User: The target is a DUF4376 domain-containing protein from Alphaproteobacteria: MIDFAQDPEFRRRRDHDAVNAERTRRLEAGSIFTVPGYGDVALQARLQDMVTLSGLLDGAQARIAAGDVTTIKRFRDRDNTDHLLTPPQIAQMVQIGTAWVEAVYNASWDIKKLDPVPADFTDDGHWPPVR

The starting binder is a nanobody: QVQLVESGGGLVQPGGSLRLSCAASGFTDDNYLMAWFRQAPGKEREGVSWLLGDSGATTYVDSVKDRFTISRHNANNTVYLQMNMLKPEDTAIYYCAAVRLRRGGIIPEGEYYWGQGTQVTVSS

Co-folded model of the target and the binder:
Amino acid sequence: MIDFAQDPEFRRRRDHDAVNAERTRRLEAGSIFTVPGYGDVALQARLQDMVTLSGLLDGAQARIAAGDVTTIKRFRDRDNTDHLLTPPQIAQMVQIGTAWVEAVYNASWDIKKLDPVPADFTDDGHWPPVR
Amino acid sequence: QVQLVESGGGLVQPGGSLRLSCAASGFTDDNYLMAWFRQAPGKEREGVSWLLGDSGATTYVDSVKDRFTISRHNANNTVYLQMNMLKPEDTAIYYCAAVRLRRGGIIPEGEYYWGQGTQVTVSS
Repeated sequence: MIDFAQDPEFRRRRDHDAVNAERTRRLEAGSIFTVPGYGDVALQARLQDMVTLSGLLDGAQARIAAGDVTTIKRFRDRDNTDHLLTPPQIAQMVQIGTAWVEAVYNASWDIKKLDPVPADFTDDGHWPPVR
Repeated sequence: QVQLVESGGGLVQPGGSLRLSCAASGFTDDNYLMAWFRQAPGKEREGVSWLLGDSGATTYVDSVKDRFTISRHNANNTVYLQMNMLKPEDTAIYYCAAVRLRRGGIIPEGEYYWGQGTQVTVSS
């Protein structure tokens, strides 16, 4: 019987999968973001959330390009709080959220560069702060 | 050049099933979000299902959850949409779509690539 726990390549793959799972957990838990000129919004970054936010950004940018910076759109956040946002506020919200998602991915890639992956990779010090 | 070609549409009775296929070419890595969209007559095009290229993670719009399944066969770079328990409101032109992801994450970067569409009609 092959003991895969002893194979260095198998352990490295297992560790990288664990970092990916921790990244997913953190993206799904989300964070609170301050939207300039509006206030705080709680966002999460499941795949479906990113699809929705991408569509909101496209719509907001189209309105801005048409000279409409005032039409209010209702957005329900991670915590089921409704927000009434202008097109510039929607665009800033999505851009701030995607910058955070990118930082979380960068953290996961930095951790995977280490050999071995640190045993404490789930500690908050390895990841972007959350509110 | 990225090219997406759909097939498998047709006429089906309510409660029936269809499997759509999307032959994808021109991708050099798994750094794409693959998707199915649909457009019913007189309506805006809507997303139906998504699949992350690198992880295989999937999601669905609520109206098709538990009835539709997106999958990908890496060996032939083909994306499928298995559609079960079809309803008249599923009648639409279905489009395969893809978008490049920023740095291999889940953030779309740039415009979607689109197939030409395949008609699905659910009629009693």

Where do they meet?

Advisor: On a helical surface. Numbering each chain sequentially, binder L33 in CDR1 and W50, L52 and T59 in CDR2 cover the patch of target L47, Q48 and V51. CDR3 reaches target M50, T98, V101, E102 and Y105. All structures and binding effects here are computed, not measured.

User: What does L52Y/G105P/I106F/I107V do? Binder L52 touches target L47, G105 grazes the target, and the isoleucines cover target M50, T98, V101, E102 and Y105.

Advisor: Predicted affinity falls. The mutant has no reliable placement, so no single substitution can be blamed.

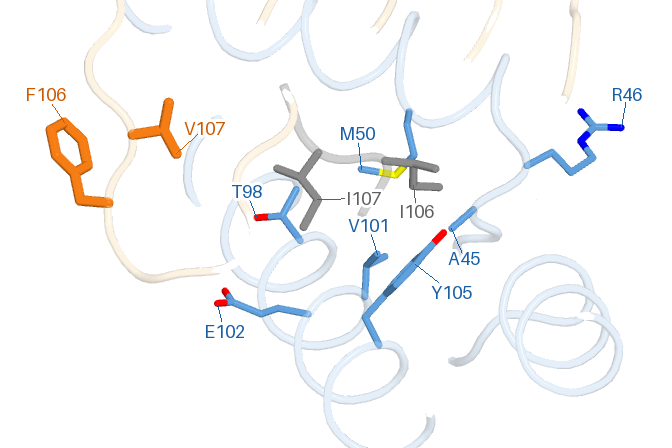
I106F/I107V on the earlier pose near target M50, V101 and Y105, with old side chains gray, new ones orange and target residues blue. Dashes in these pictures mark polar contacts in a single prediction; the discussion ignores those that don't recur across predictions.

User: And N31D/I107W? Binder N31 has no stable contact, while I107 lies against target T98, V101 and E102.

Advisor: Predicted affinity rises sharply, making this the best design so far. The pose shifts, and W107 keeps those partners, adds target M50 and hydrogen-bonds to E102. D31 makes no lasting contact, so the larger ring is the likelier cause, though neither substitution is isolated here.

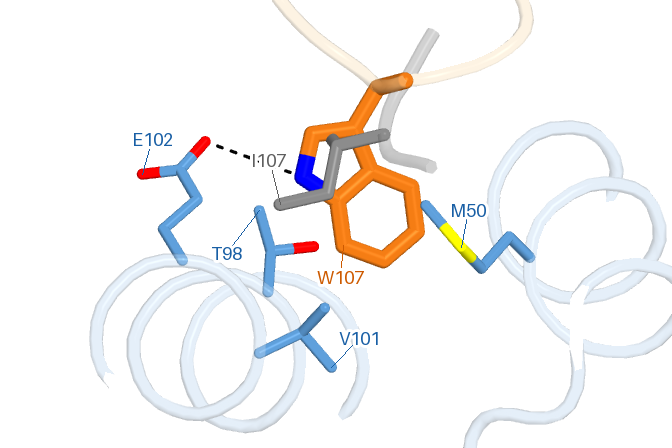
I107W beside target M50, T98, V101 and E102.

User: What about T59Q/P108A? Binder T59 touches target L47; P108 touches target M50 and V51, with a backbone hydrogen bond to S54.

Advisor: There is a large fall in predicted affinity. Q59 adds target E28 and R46, but A108 retains only V51. Losing proline's rigidity may loosen CDR3, or glutamine may fit poorly.

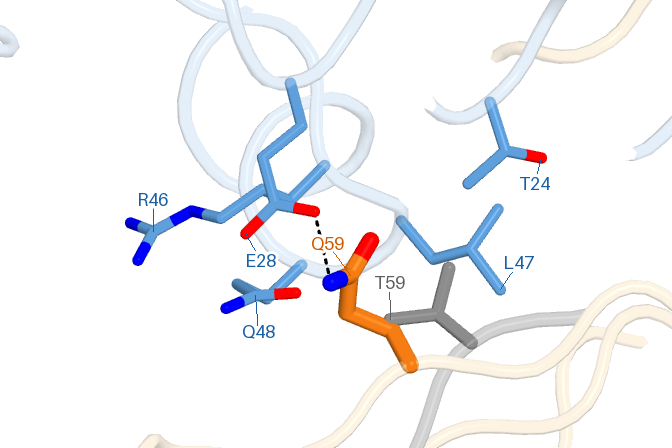
T59Q among target E28, R46 and L47.

User: How does R103S fare? This CDR3 arginine has no regular partner on the target.

Advisor: Predicted affinity rises, and the substitution is kept. S103 rests against target W109 in a shifted pose, where binder D31 forms salt bridges with target R23 and K112 and a hydrogen bond to W109. The shorter side chain may let the binder settle against this basic patch.

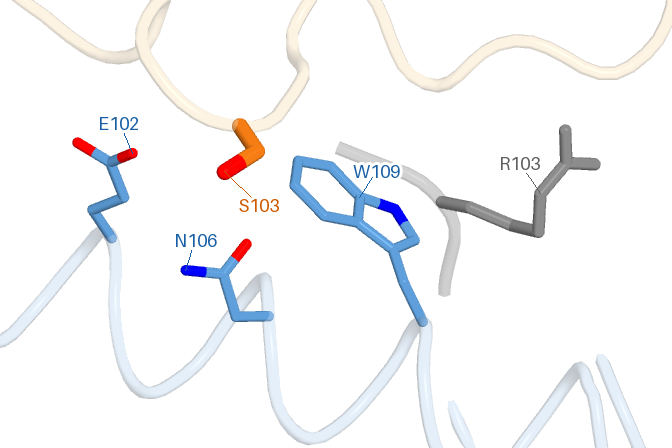
R103S near target N106 and W109, with the old binder overlaid on the new pose.

User: And L51F/L52F/D54N/S103V? Both binder leucines graze target L47, D54 meets target N20 and pairs with R23, and S103 touches target W109.

Advisor: Predicted affinity falls steeply, with no dependable pose. Neutral asparagine cannot keep the salt bridge, but the added bulk could also be responsible.

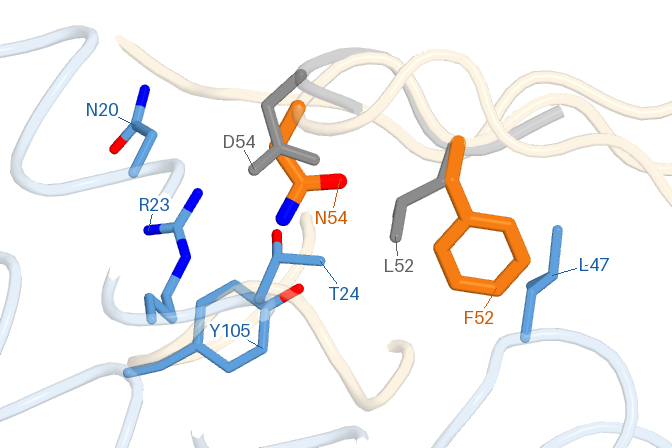
D54N/L52F on the earlier pose near target N20, R23 and L47.

User: What about L101F? The binder's leucine lies against target Y105.

Advisor: Predicted affinity is about unchanged, so leucine stays. The ring reaches both Y105 and W109 on the target, without evident benefit.

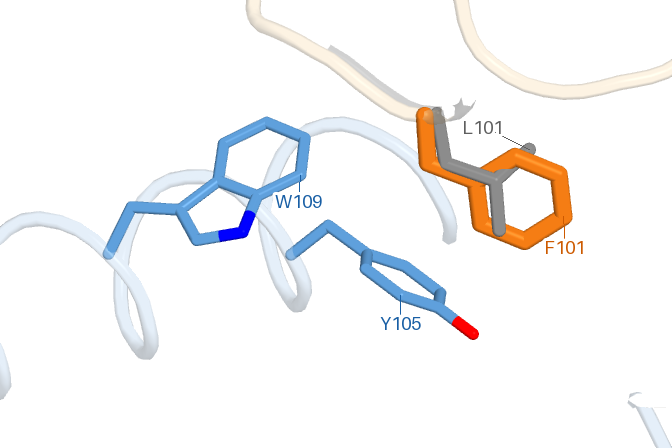
L101F beside target Y105 and W109.

User: And L52Y/D54M/T59L/G104L? Binder L52 skims target L47 and Y105, D54 pairs with R23, T59 covers L47, Q48 and V51, and G104's backbone hydrogen-bonds to E102.

Advisor: This brings a large fall in predicted affinity and leaves the placement uncertain. Lost charge pairing, crowding or reduced loop flexibility could each contribute.

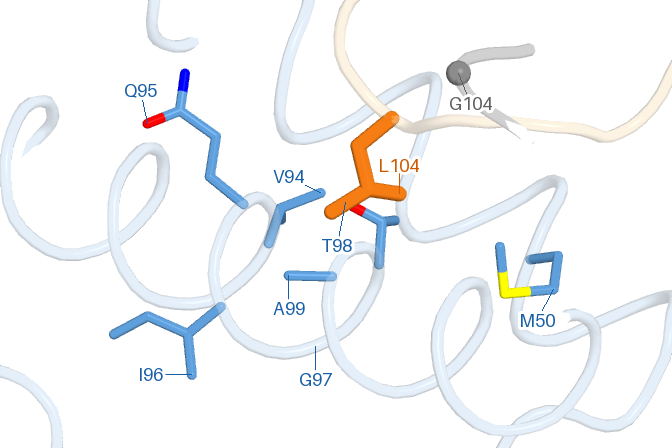
G104L on the earlier pose near target M50, Q95 and T98.

User: What does D31N/R100Y/G105R/W107I do? Binder D31 engages target R23, K112 and W109, and W107 touches target M50. Binder R100 and G105 make little or no contact.

Advisor: Predicted affinity falls sharply. In a shifted pose, N31 keeps target W109 but loses the salt bridges, while I107 meets target M50, S54 and T98. Losing the charge and the large ring may both matter.

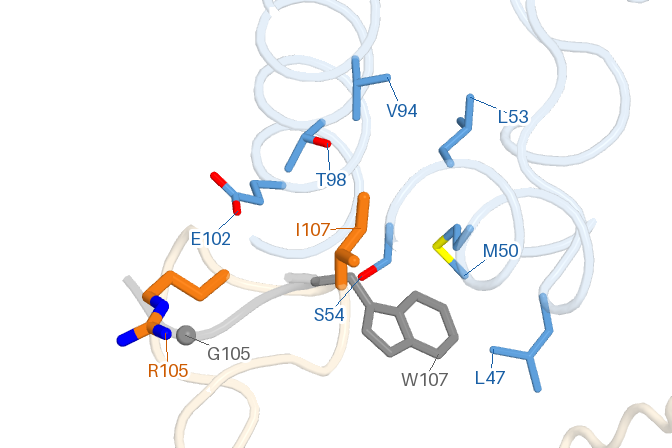
W107I/G105R near target M50, S54, T98 and E102.

User: And E109L? This binder glutamate has no persistent target contact.

Advisor: Predicted affinity falls. Leucine finds no partner either, but the pose moves and binder D31 loses its salt bridges and hydrogen bond. The effect seems indirect, perhaps through the shape of CDR3.

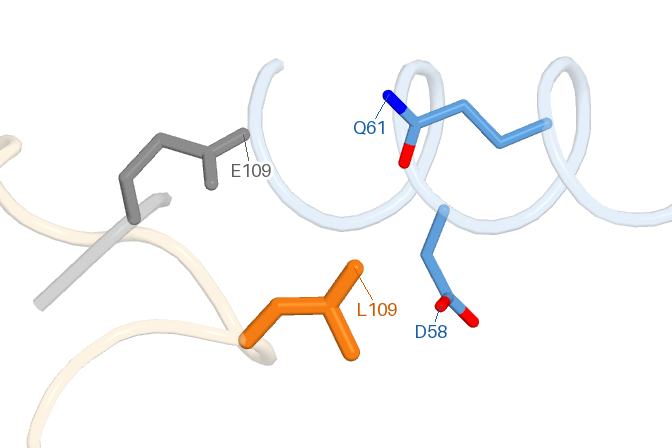
E109L with target D58 and Q61, the old binder overlaid on the new pose.

User: How about G53I/T59A/L101F/R102T? Binder G53 has no steady partner, T59 covers target L47, Q48 and V51, L101 meets target Y105, and R102 brushes target W109.

Advisor: Predicted affinity rises, and all four carry forward. A59 keeps the same partners, F101 adds target W109, and binder Y60 gains a backbone hydrogen bond to target Q48. Alanine may allow a closer approach, but the credit cannot be assigned; L101F alone makes little difference on the preceding design.

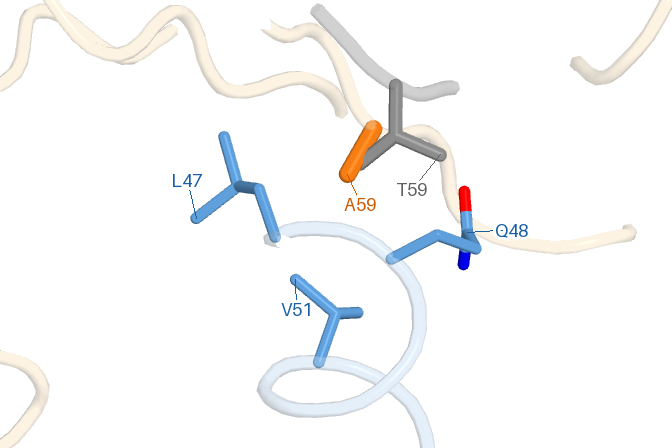
T59A against target L47, Q48 and V51.

User: What about T102Y? The binder's threonine only brushes target W109.

Advisor: Predicted affinity falls. Tyrosine hardly engages W109 either, and binder I106 loses target Y105, so the ring may disturb its own loop.

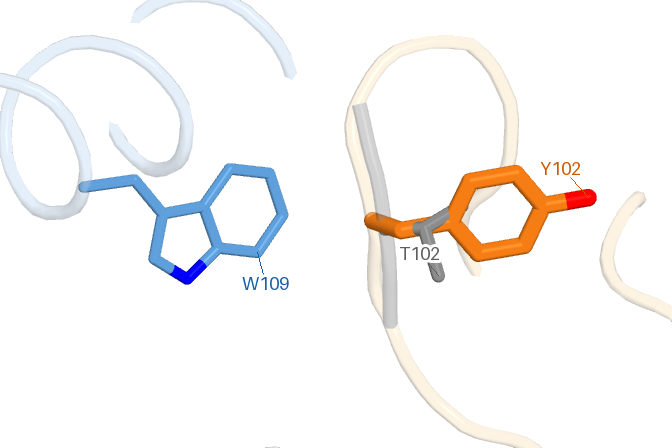
T102Y beside target W109.

User: And A59G? The binder's alanine sits against target L47, Q48 and V51.

Advisor: Predicted affinity falls a long way, and no trustworthy pose emerges. The methyl group probably supplies important nonpolar packing, and glycine may also loosen the strand.

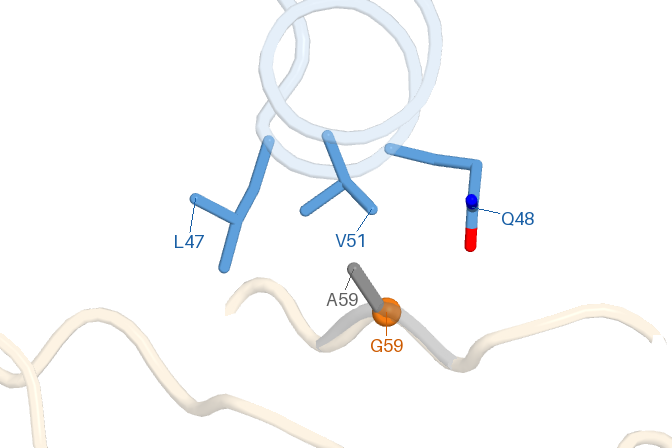
A59G on the earlier pose beside target L47, Q48 and V51.

User: What does T102R do, at the binder threonine that grazes target W109?

Advisor: Predicted affinity holds roughly level, and threonine stays. Arginine is just as peripheral, suggesting that R102T contributes little to the earlier gain.

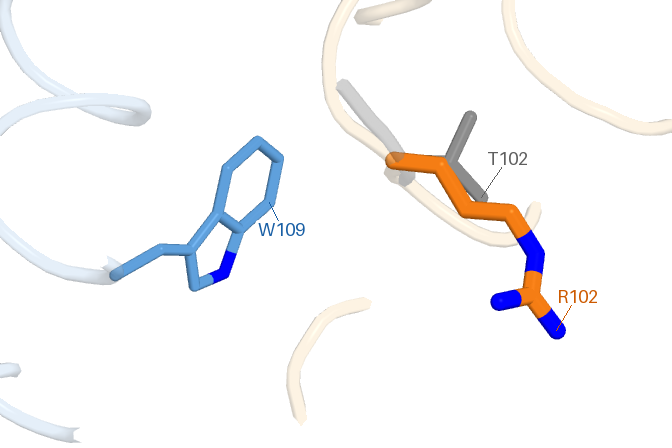
T102R beside target W109.

User: And W107I alone? The binder's tryptophan rests on target M50 and V51.

Advisor: The result is a fall in predicted affinity. Isoleucine keeps both partners, but binder I106 trades target V101, E102 and Y105 for M50 and L53. The broad ring may help position its neighbor.

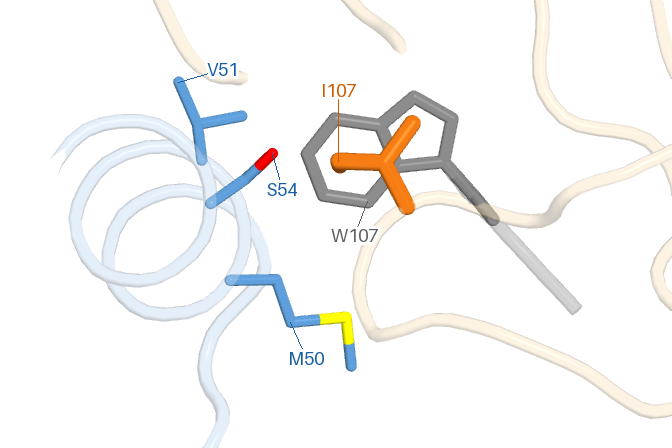
W107I near target M50, V51 and S54.

User: How does D31G/L33V/L51I/L52M fare? Binder D31 holds target R23, K112 and W109, while the three leucines skim target L47.

Advisor: Predicted affinity falls heavily. The pose shifts, G31 retains only faint contact, and M52 meets target L47 and M50. Binder D30 takes over target R23 and W109, apparently without compensating, though the other substitutions may share the blame.

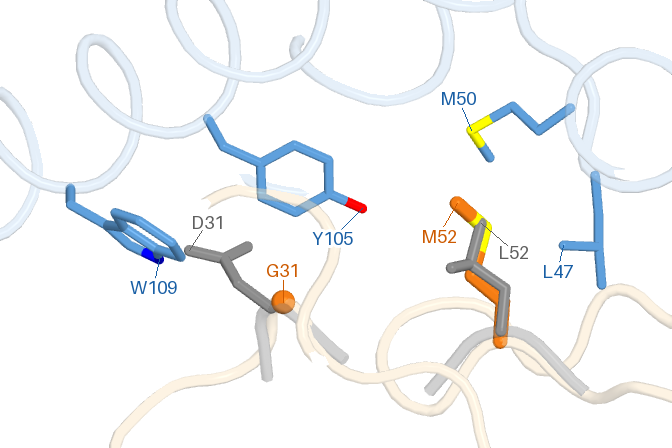
D31G/L52M near target L47, M50, Y105 and W109, with the old binder overlaid on the new pose.

User: And D31N/A59P? Binder D31 pairs with target R23 and K112, and A59 covers target L47, Q48 and V51.

Advisor: Predicted affinity falls greatly, and the mutant cannot be placed with confidence. Asparagine removes the charge and proline restricts the backbone; either could explain it.

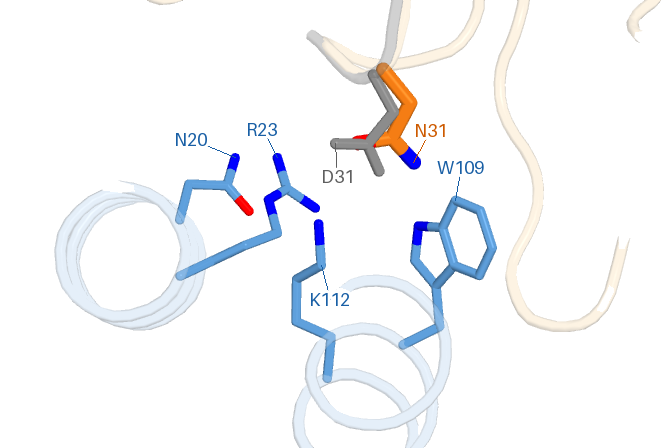
D31N on the earlier pose near target R23, W109 and K112.

User: Which design is best overall?

Advisor: The one carrying N31D/G53I/T59A/L101F/R102T/R103S/I107W, with a confidently modelled interface and predicted affinity far above the start: QVQLVESGGGLVQPGGSLRLSCAASGFTDDDYLMAWFRQAPGKEREGVSWLLIDSGATAYVDSVKDRFTISRHNANNTVYLQMNMLKPEDTAIYYCAAVRFTSGGIWPEGEYYWGQGTQVTVSS

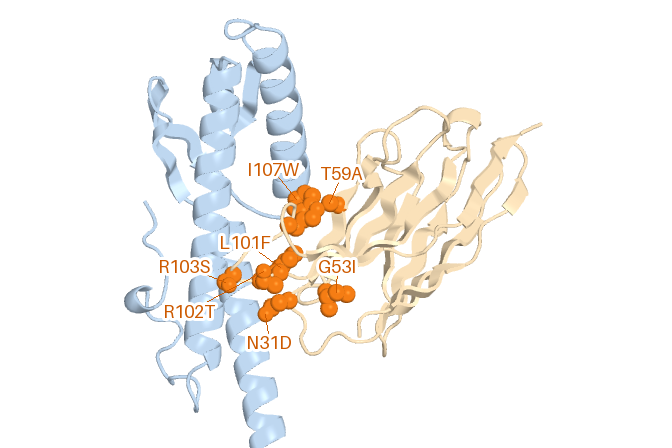
The final complex, with the target pale blue, the binder pale orange and side chains that differ from the start as orange spheres.

User: What does this target want from a binder?

Advisor: The predictions favor acidic side chains facing its basic patch: binder D31 against target R23 and K112, and binder D54 against R23. Every mutant replacing either aspartate fares much worse, though each carries other substitutions too.

On the nonpolar surface, they favor a small side chain at binder 59, against target L47, Q48 and V51, and tryptophan over isoleucine at binder 107, against target M50 and V51. Hydrophobic binder residues 101 and 106 cover the area around target Y105, with leucine or phenylalanine serving at 101. Beside target W109, serine is preferred to arginine at binder 103, while 102 accepts threonine or arginine.

The predictions argue against glycine at binder 59, tyrosine at 102 and leucine at 109, a position that seems to influence the pose without steadily touching the target.